Student: The target is a helix-turn-helix protein from Leucobacter.

Target sequence: MLNAKERALLFGMAAQQETSSGEALRHLRVKAGLTLQQVAEGADTSTAYLSKVERGQLFPSDEYVGKVAGFAASHLQSRVAA

Starting minibinder: SRKEAIVRILRIAIDILKALGGEPSKELREEAEAIIKKAGEKDGPKAAVKFFKKLFEQVKDDPDLKAFVNYLAKQLLRALDEDDD

Computed backbone of the complex, before any changes:
């Protein structure tokens, strides 16, 4: 249960961009330096399905996004400066 | 459920933080793990919001990670909204 201040803070972060689930996954995959095939194999999904998701042609479950994002994020390693 | 959504979102955030490295990233990962353990408690949602503010600061200079973290913030808001069933 969030108060008005906490909701406003979270809403402000969420509303600053128009990134769909597919666009978000693509951003993460590209940042990790992974191909569609690498992510699809690693997350146990098909390349065709993932491609359609990234292009906004399919709207996957939160569970699907989680497994794909989890695989891609785990491969970000030293490509991201800290 | 709200608990499951928070856990899923935070596990992804932990992986992002692992990639960033450094002492601030380690402290944030530990904070996220603590929130996951308490995700069903009354203070879990408030702790998740505070965590996301800190996470956003860690990724704000990386356009790809920023875009993804903004998406995660949207998912967290949806999970914590009064419309969750």
């Amino acid at each position: 249960m969030l108060n008005a201040k906490e909701r406003a803070l979270l809403f402000g972060m969420a509303a600053q961009q128009e990134t769909s689930s597919g666009e978000a996954l693509r951003h993460l995959r590209v940042k990790a330096g992974l191909t569609l095939q690498q992510v699809a194999e690693g997350a146990d999904t098909s390349t065709a399905y993932l491609s359609k998701v990234e292009r906004g042609q399919l709207f996957p479950s939160d569970e699907y996004v989680g497994k794909v994002a989890g695989f891609a994020a785990s491969h970000l390693q030293s490509r991201v400066a800290a | 459920s709200r608990k499951e959504a928070i856990v899923r979102i935070l596990r992804i955030a932990i992986d992002i933080l692992k990639a960033l490295g450094g002492e601030p990233s380690k402290e944030l990962r530990e904070e996220a793990e603590a929130i996951i353990k308490k995700a069903g408690e009354k203070d879990g949602p408030k702790a998740a919001v505070k965590f996301f503010k800190k996470l956003f600061e860690q990724v704000k200079d990386d356009p790809d990670l920023k875009a993804f973290v903004n998406y995660l913030a949207k998912q967290l808001l949806r999970a914590l909204d009064e419309d969750d069933d």

Tutor: All structures and binding effects here come from computer prediction, not from laboratory measurement.

Student: The first round is D15K, in the binder's helix 1, where the aspartate rests against the target's A73 and S74. What happens?

Tutor: The modelled interaction gets stronger, and this becomes the baseline. K15 touches the target's G70 and A73. Its longer side chain may lie along that helix better, or losing the negative charge may help.

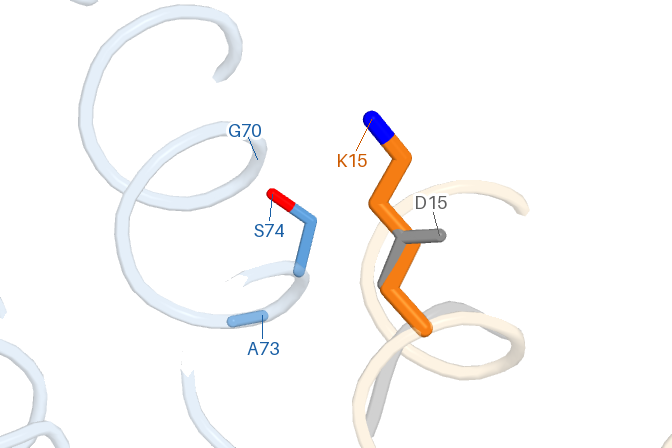
D15K beside target G70, A73 and S74, with the old side chain gray, the new one orange and target residues blue. Here and below, any dashes link polar atoms that lie close in one sampled model; some don't hold up in repeat predictions, and the text doesn't count them.

Student: What about K18R, A19S and A67L? K18 has no lasting target contact, A19 touches the target's L76, and A67, in helix 4, meets its H27.

Tutor: Computed binding goes down, so the baseline stays. R18 finds no partner, S19 adds a backbone hydrogen bond to target R79, and L67 spreads over Q17, T19, A24 and H27. Binder Y71 loses target T19 and S20, so the leucine may be crowding it.

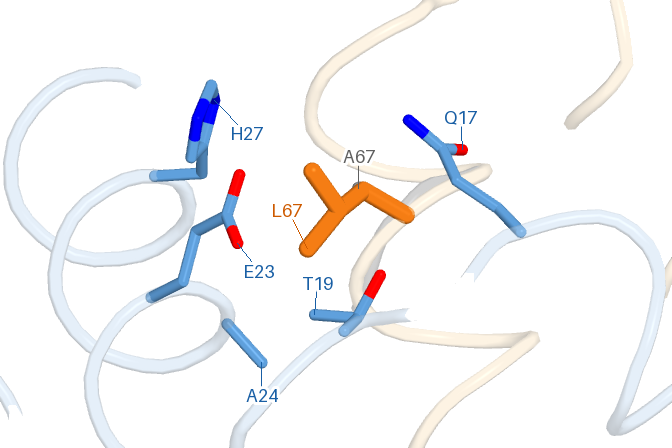
A67L with target Q17, T19, A24 and H27.

Student: Suppose the edits are A67P and Y71L. A67 touches target H27, while Y71 covers T19, S20, S21, A24 and V65.

Tutor: That pair is predicted to be deleterious and is dropped. P67 touches target A24, and L71 keeps only S21 and A24. Leucine probably cannot cover what the broad ring does, though the proline could share the blame.

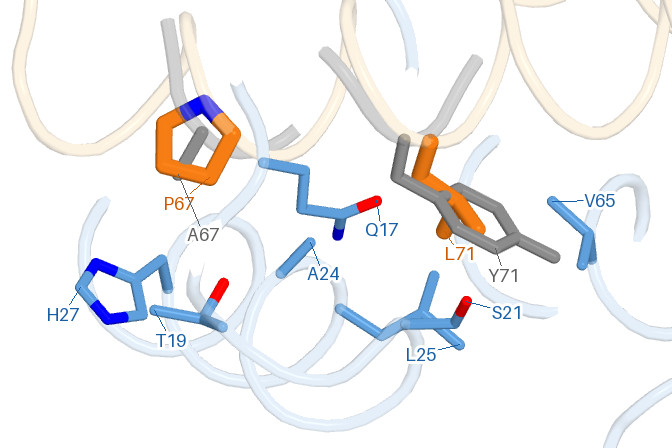
Y71L and A67P near target T19, S21, A24, H27 and V65.

Student: Next come K50Y, F68A, N70G and Q75M. K50, in helix 3, has no regular partner. F68 contacts target A24, L28 and A69, N70 touches Q17 and hydrogen-bonds to M13's backbone, and Q75 grazes D62.

Tutor: Predicted affinity is higher, and all four are carried forward. Y50 hydrogen-bonds to target E6, and M75 settles against target D62. A68 keeps only L28, and G70 just brushes M13 and A14. Smaller side chains may let helix 4 seat better, but no edit can be credited individually.

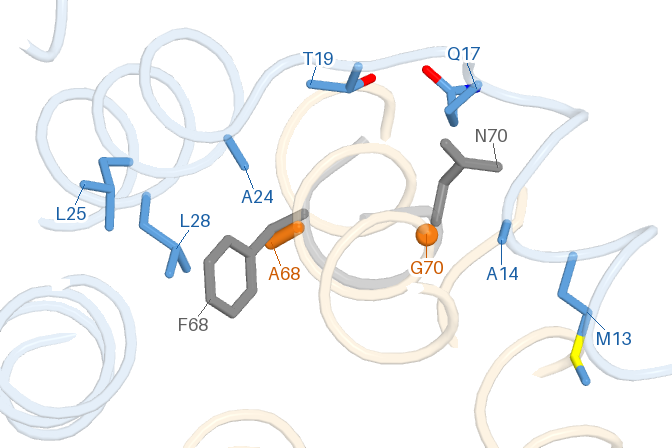
N70G and F68A facing target M13, A14, Q17, A24 and L28.

Student: And D64H alone? That aspartate in helix 4 hydrogen-bonds to target H27 and touches K31.

Tutor: It is predicted to be neutral, leaving the baseline as it is. H64 preserves those contacts and adds V30. Perhaps the extra surface offsets losing a negative charge near K31.

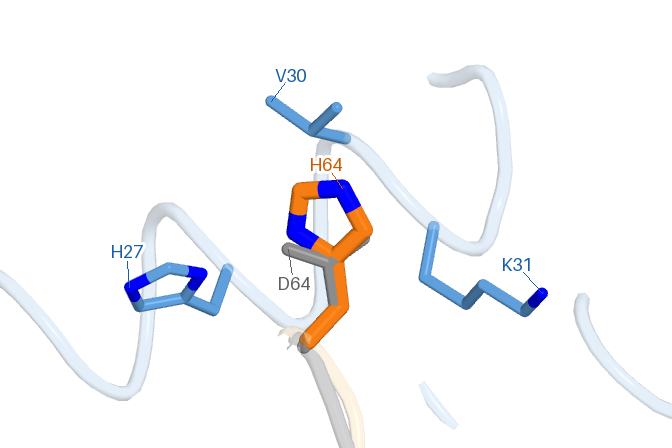
D64H beside target H27, V30 and K31.

Student: How do K15R and A68R fare? K15 now lies along target G70, A73 and S74, hydrogen-bonding to G70's backbone, and A68 touches L28.

Tutor: Computed binding falls sharply, and both are discarded. The binder cannot be placed reliably, so there are no contacts to read. Forcing a long, charged arginine against hydrophobic L28 is a plausible cause, but R15 is not cleared.

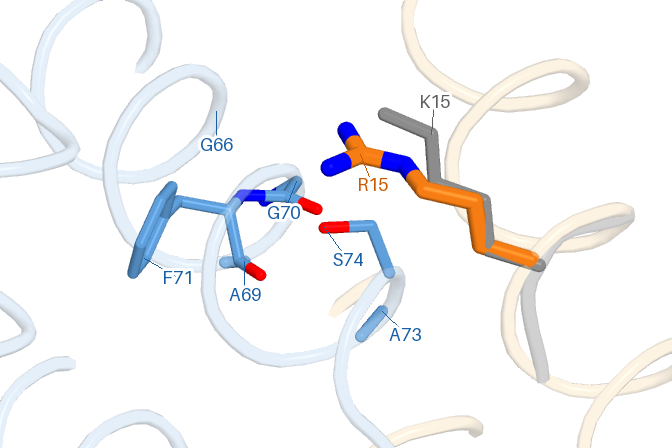
K15R, overlaid on the earlier design's pose, near target G70, A73 and S74.

Student: Take K15H, M75K and L80M. K15 has those same partners, M75 touches target D62, and L80 touches L2.

Tutor: The variant is inferior by the score and is set aside. K75 forms a salt bridge with target D62, and M80 keeps L2. H15 retains A73 and S74 but loses G70, suggesting that histidine lacks lysine's reach.

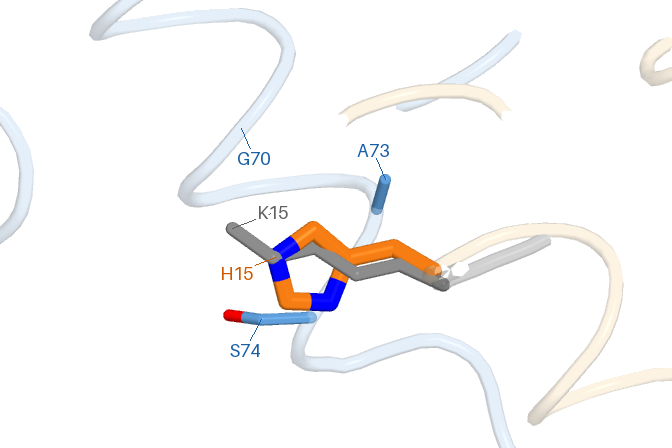
K15H with target G70, A73 and S74.

Student: What if D64H and A67P come together? D64 contacts target H27 and K31, and A67 touches H27.

Tutor: Together they are predicted to be beneficial, giving a new baseline. H64 again adds target V30, while P67 meets T19 and H27. Since D64H alone is neutral, proline appears to make the difference, at least beside histidine. Its rigid ring may suit the start of helix 4, which points to Y71L as the problem in round three.

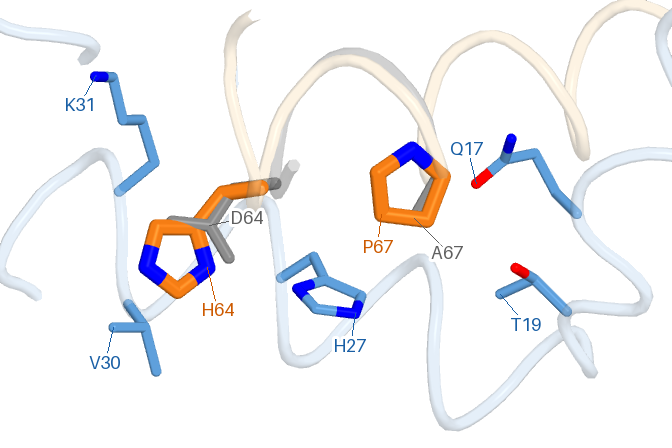
D64H and A67P against target T19, H27, V30 and K31.

Student: Now R8L, M75H, R78Y and D81Y. R8 touches target E63 and G66, and M75 touches D62 and V65. R78 and D81 form salt bridges with target D62 and R7, respectively.

Tutor: The modelled interaction gets much weaker, and none is kept. L8 touches target D62 and G66, H75 hydrogen-bonds to D62, and Y81 touches L2 and hydrogen-bonds to R7. Y78 has no stable partner. Both salt bridges are gone, and neutral replacements probably compensate poorly.

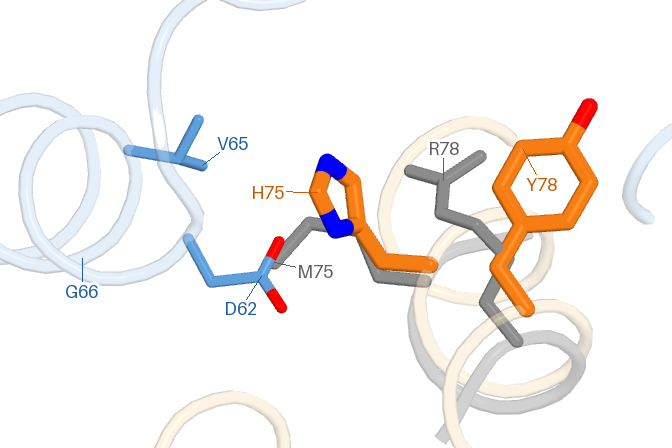
M75H and R78Y near target D62, V65 and G66.

Student: What do L65F and A73I do in helix 4? L65 touches target K31, and A73 only skims L10, M13 and A14.

Tutor: Computed binding goes up, and both join the baseline. F65 reaches target L28 and L76 as well as K31, while I73 makes firm contact with L10, M13 and A14. Each seems to fill spare room beside hydrophobic residues, though their shares are unknown.

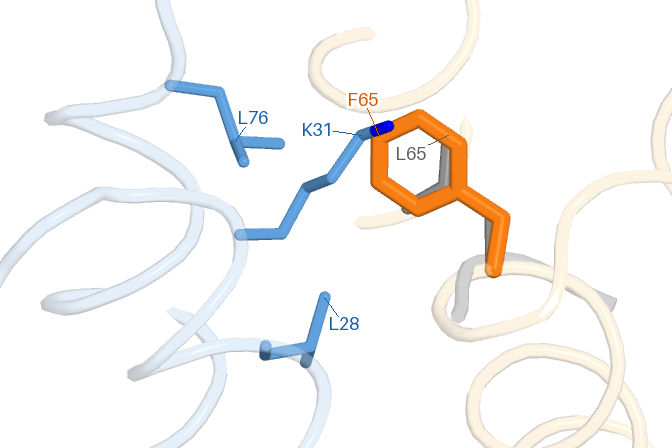
L65F among target L28, K31 and L76.

Student: Then R29Y and L77V? R29, in helix 2, touches target V80, and L77, in helix 4, touches L10 and F11.

Tutor: Predicted affinity is lower, so the baseline holds. Both replacements keep their partners, though binder I73 loses target L10. Valine is less comfortable in a helix than leucine, which might matter, but the contacts offer little explanation.

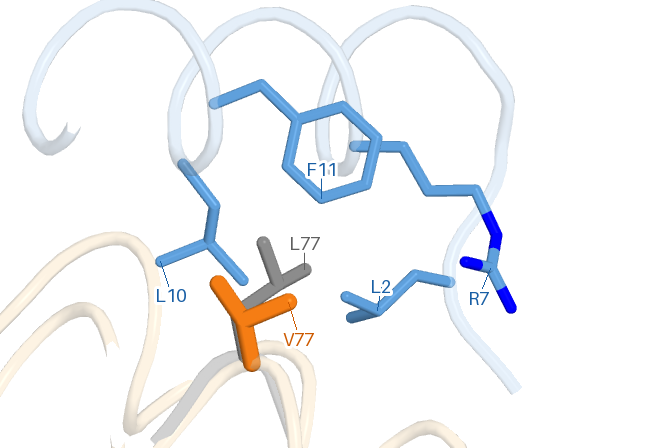
L77V near target L10 and F11.

Student: Consider K15E, K66I and L77Y. K15 currently touches target A73 and S74, K66 touches Q17, and L77 touches L10 and F11.

Tutor: These are predicted to be deleterious and are left behind. E15 keeps the same partners, I66 hardly reaches target Q17, and Y77 adds A14. An acidic residue at 15 may be unfavorable, consistent with round one, although the other edits could contribute.

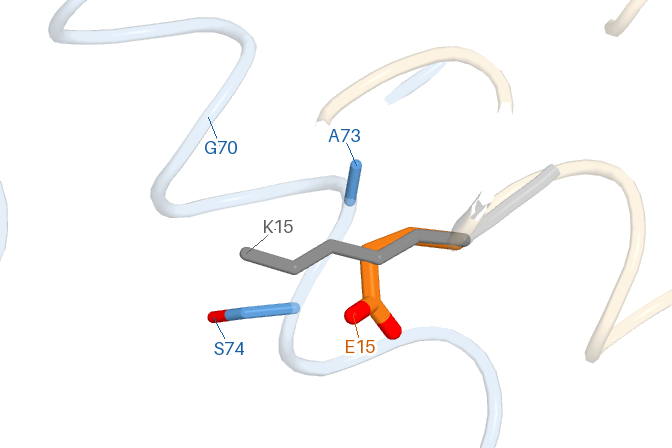
K15E beside target G70, A73 and S74.

Student: How about F56L, H64Q and P67Y? F56, in helix 3, covers target M13, Q16 and Q17. H64 contacts H27, V30 and K31, while P67 touches Q17, T19 and H27, its backbone hydrogen-bonding to T19.

Tutor: The result is far inferior by the score, and the baseline stands. L56 keeps only target M13, Q64 loses V30 and the hydrogen bond to H27, and Y67 loses Q17 and the bond to T19. These combined losses probably loosen the middle of the interface.

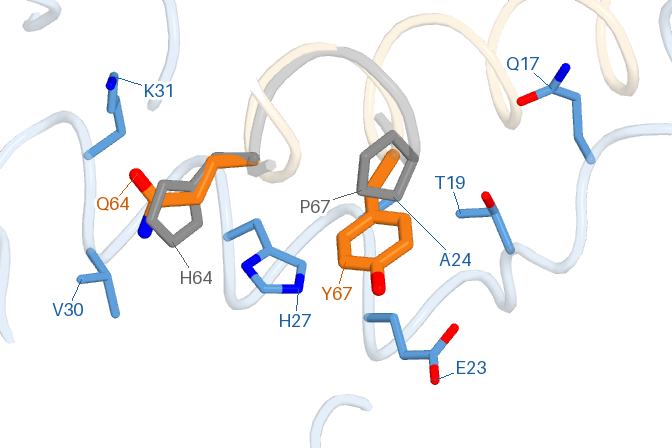
P67Y and H64Q near target Q17, T19, H27, V30 and K31.

Student: And K53E with K74R? K53 lies against target L9 and M13. K74 touches A14 and hydrogen-bonds to T19's backbone.

Tutor: Computed binding is essentially unchanged, and neither is adopted. E53 keeps only target M13, while R74 touches A14 and E18 and hydrogen-bonds to A14's backbone. One backbone bond may simply substitute for another, or the edits may cancel.

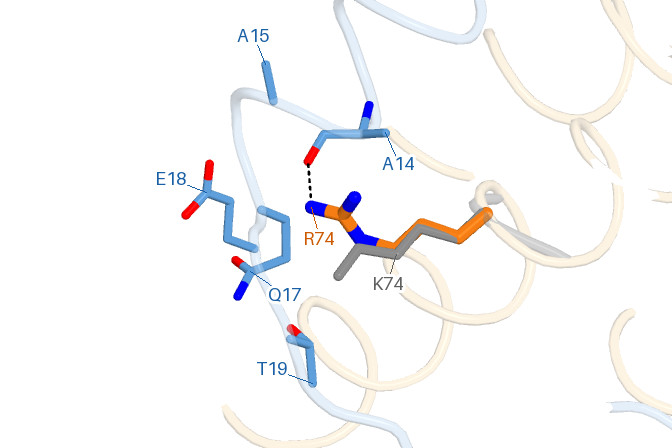
K74R with target A14, E18 and T19.

Student: What follows from V49F, K53L and H64Y? V49, in helix 3, touches target E6, L9 and L10. K53 touches L9 and M13, and H64 has its H27, V30 and K31 contacts.

Tutor: Predicted affinity is much lower, so nothing carries over. F49 adds target L2, L53 loses L9, and Y64 keeps its neighbors but not the hydrogen bond to H27. Binder K46 also loses target M1 and E6, so the phenylalanine may be pushing the target's N-terminal end away.

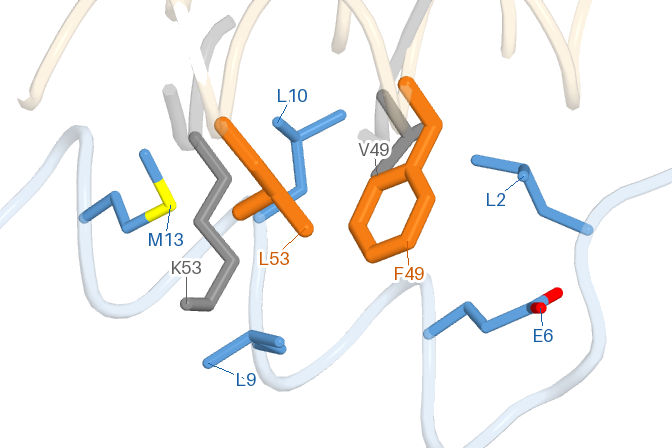
V49F and K53L facing target L2, E6, L9, L10 and M13.

Student: What about F65E, P67L and A68L? F65 contacts target L28, K31 and L76, P67 contacts Q17, T19 and H27, and A68 touches L28.

Tutor: They are predicted to be strongly deleterious and are rejected. No trustworthy arrangement of the complex emerges. Glutamate would put a charge beside the target's leucines, and the added bulk at 67 and 68 may not fit, but these remain guesses.

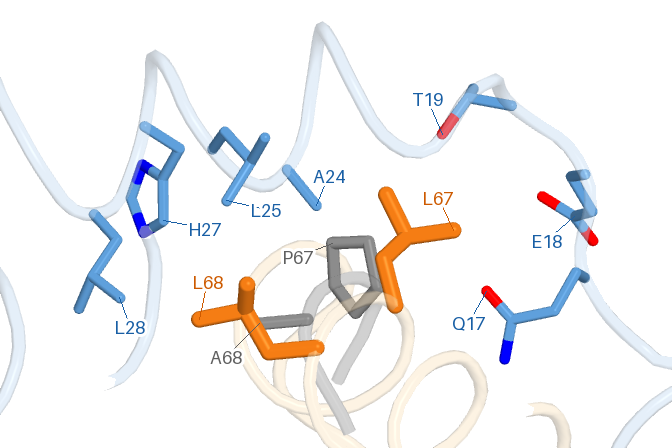
P67L and A68L near target Q17, T19, A24, H27 and L28.

Student: Suppose we have F52Y and A68M. F52, in helix 3, grazes target M13, and A68 touches L28.

Tutor: The modelled interaction gets weaker, so the baseline remains. Y52 still only grazes M13. M68 reaches target A24, L28 and A69, as the original phenylalanine does, but binder I16 loses L28. Bulk at 68 may displace neighboring contacts, though the tyrosine could also cost something.

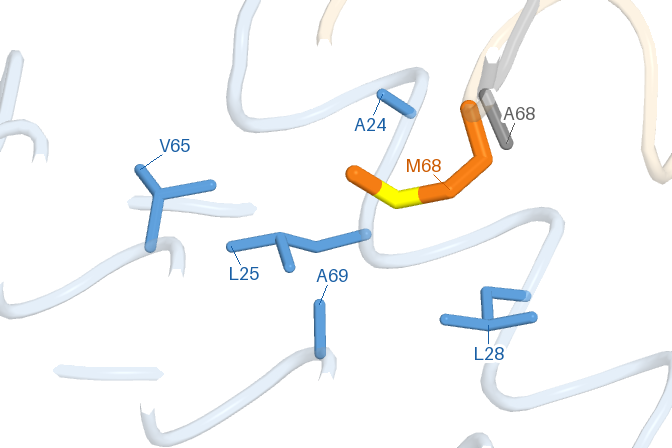
A68M among target A24, L28 and A69.

Student: And V49M with P67Q? V49 touches target E6, L9 and L10, and P67 touches Q17, T19 and H27, with its backbone bond to T19.

Tutor: Computed binding goes down steeply, and both are dropped. M49 trades target L9 for L2, while Q67 loses Q17 and the bond to T19. Enlarging 49 and replacing the proline each recur in large losses, suggesting that compact residues suit both sites, though neither is isolated.

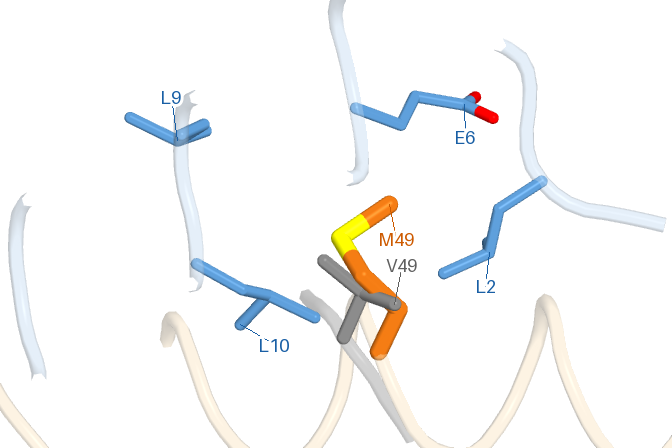
V49M beside target L2, E6, L9 and L10.

Student: How do R8T, P63K and L77A turn out? R8 touches target G66, P63 brushes H27 from the loop before helix 4, and L77 touches L10 and F11.

Tutor: This variant is superior by the score and becomes the baseline. All three keep the same partners, while binder K74 gains contact with target Q17 and a hydrogen bond to its backbone. Alanine favors helices and may let helix 4 settle differently. Yet valine, also smaller than leucine, appears in a losing round, so size alone is no clear explanation.

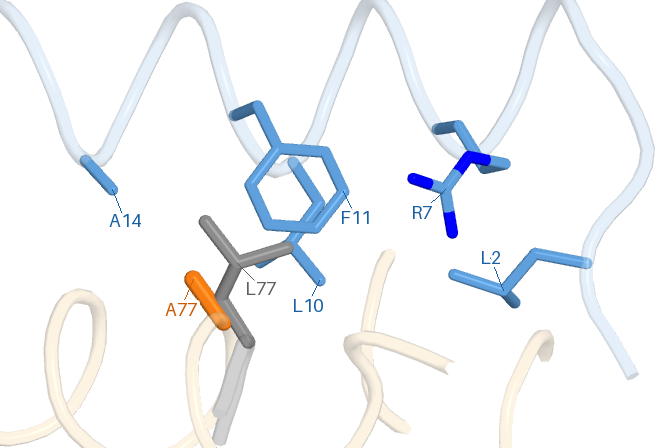
L77A near target L10, F11 and A14.

Student: Which design is best overall?

Tutor: That one, with a confidently modelled interface and predicted affinity far higher than at the start. It carries R8T, D15K, K50Y, P63K, D64H, L65F, A67P, F68A, N70G, A73I, Q75M and L77A.

Final sequence: SRKEAIVTILRIAIKILKALGGEPSKELREEAEAIIKKAGEKDGPKAAVYFFKKLFEQVKDDKHFKPAVGYLIKMLARALDEDDD

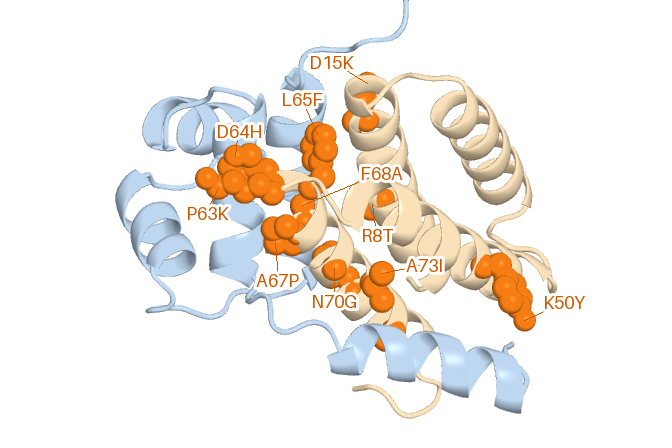
The final complex, with the target pale blue, the binder pale orange and side chains that differ from the start as orange spheres.

Student: So what does this target want from a binder?

Tutor: The predictions favor an interface carried by helix 4, with hydrophobic side chains sized to their sites. F65 and a small A68 meet target L28, P67 sits by T19 and H27, and aromatic Y71 spans S20, S21, A24 and V65. I73 covers target M13 and A14, while A77 suffices against L10 and F11.

Around these, they favor a hydrogen-bonding histidine or aspartate at 64 for target H27, and salt bridges from binder D62, R78 and D81 to target K31, D62 and R7, respectively. Helix 1 prefers lysine at 15, beside target A73 and S74. Helix 3 offers compact V49, with Y50 and F56, to the stretch from target L2 to Q17.

They lean against bulk at 49, 67 and 68, charge facing target L28, an acid at 15, shrinking Y71 and giving up the salt bridges. Only D15K and D64H are tried alone, so the other preferences are inferred from combinations.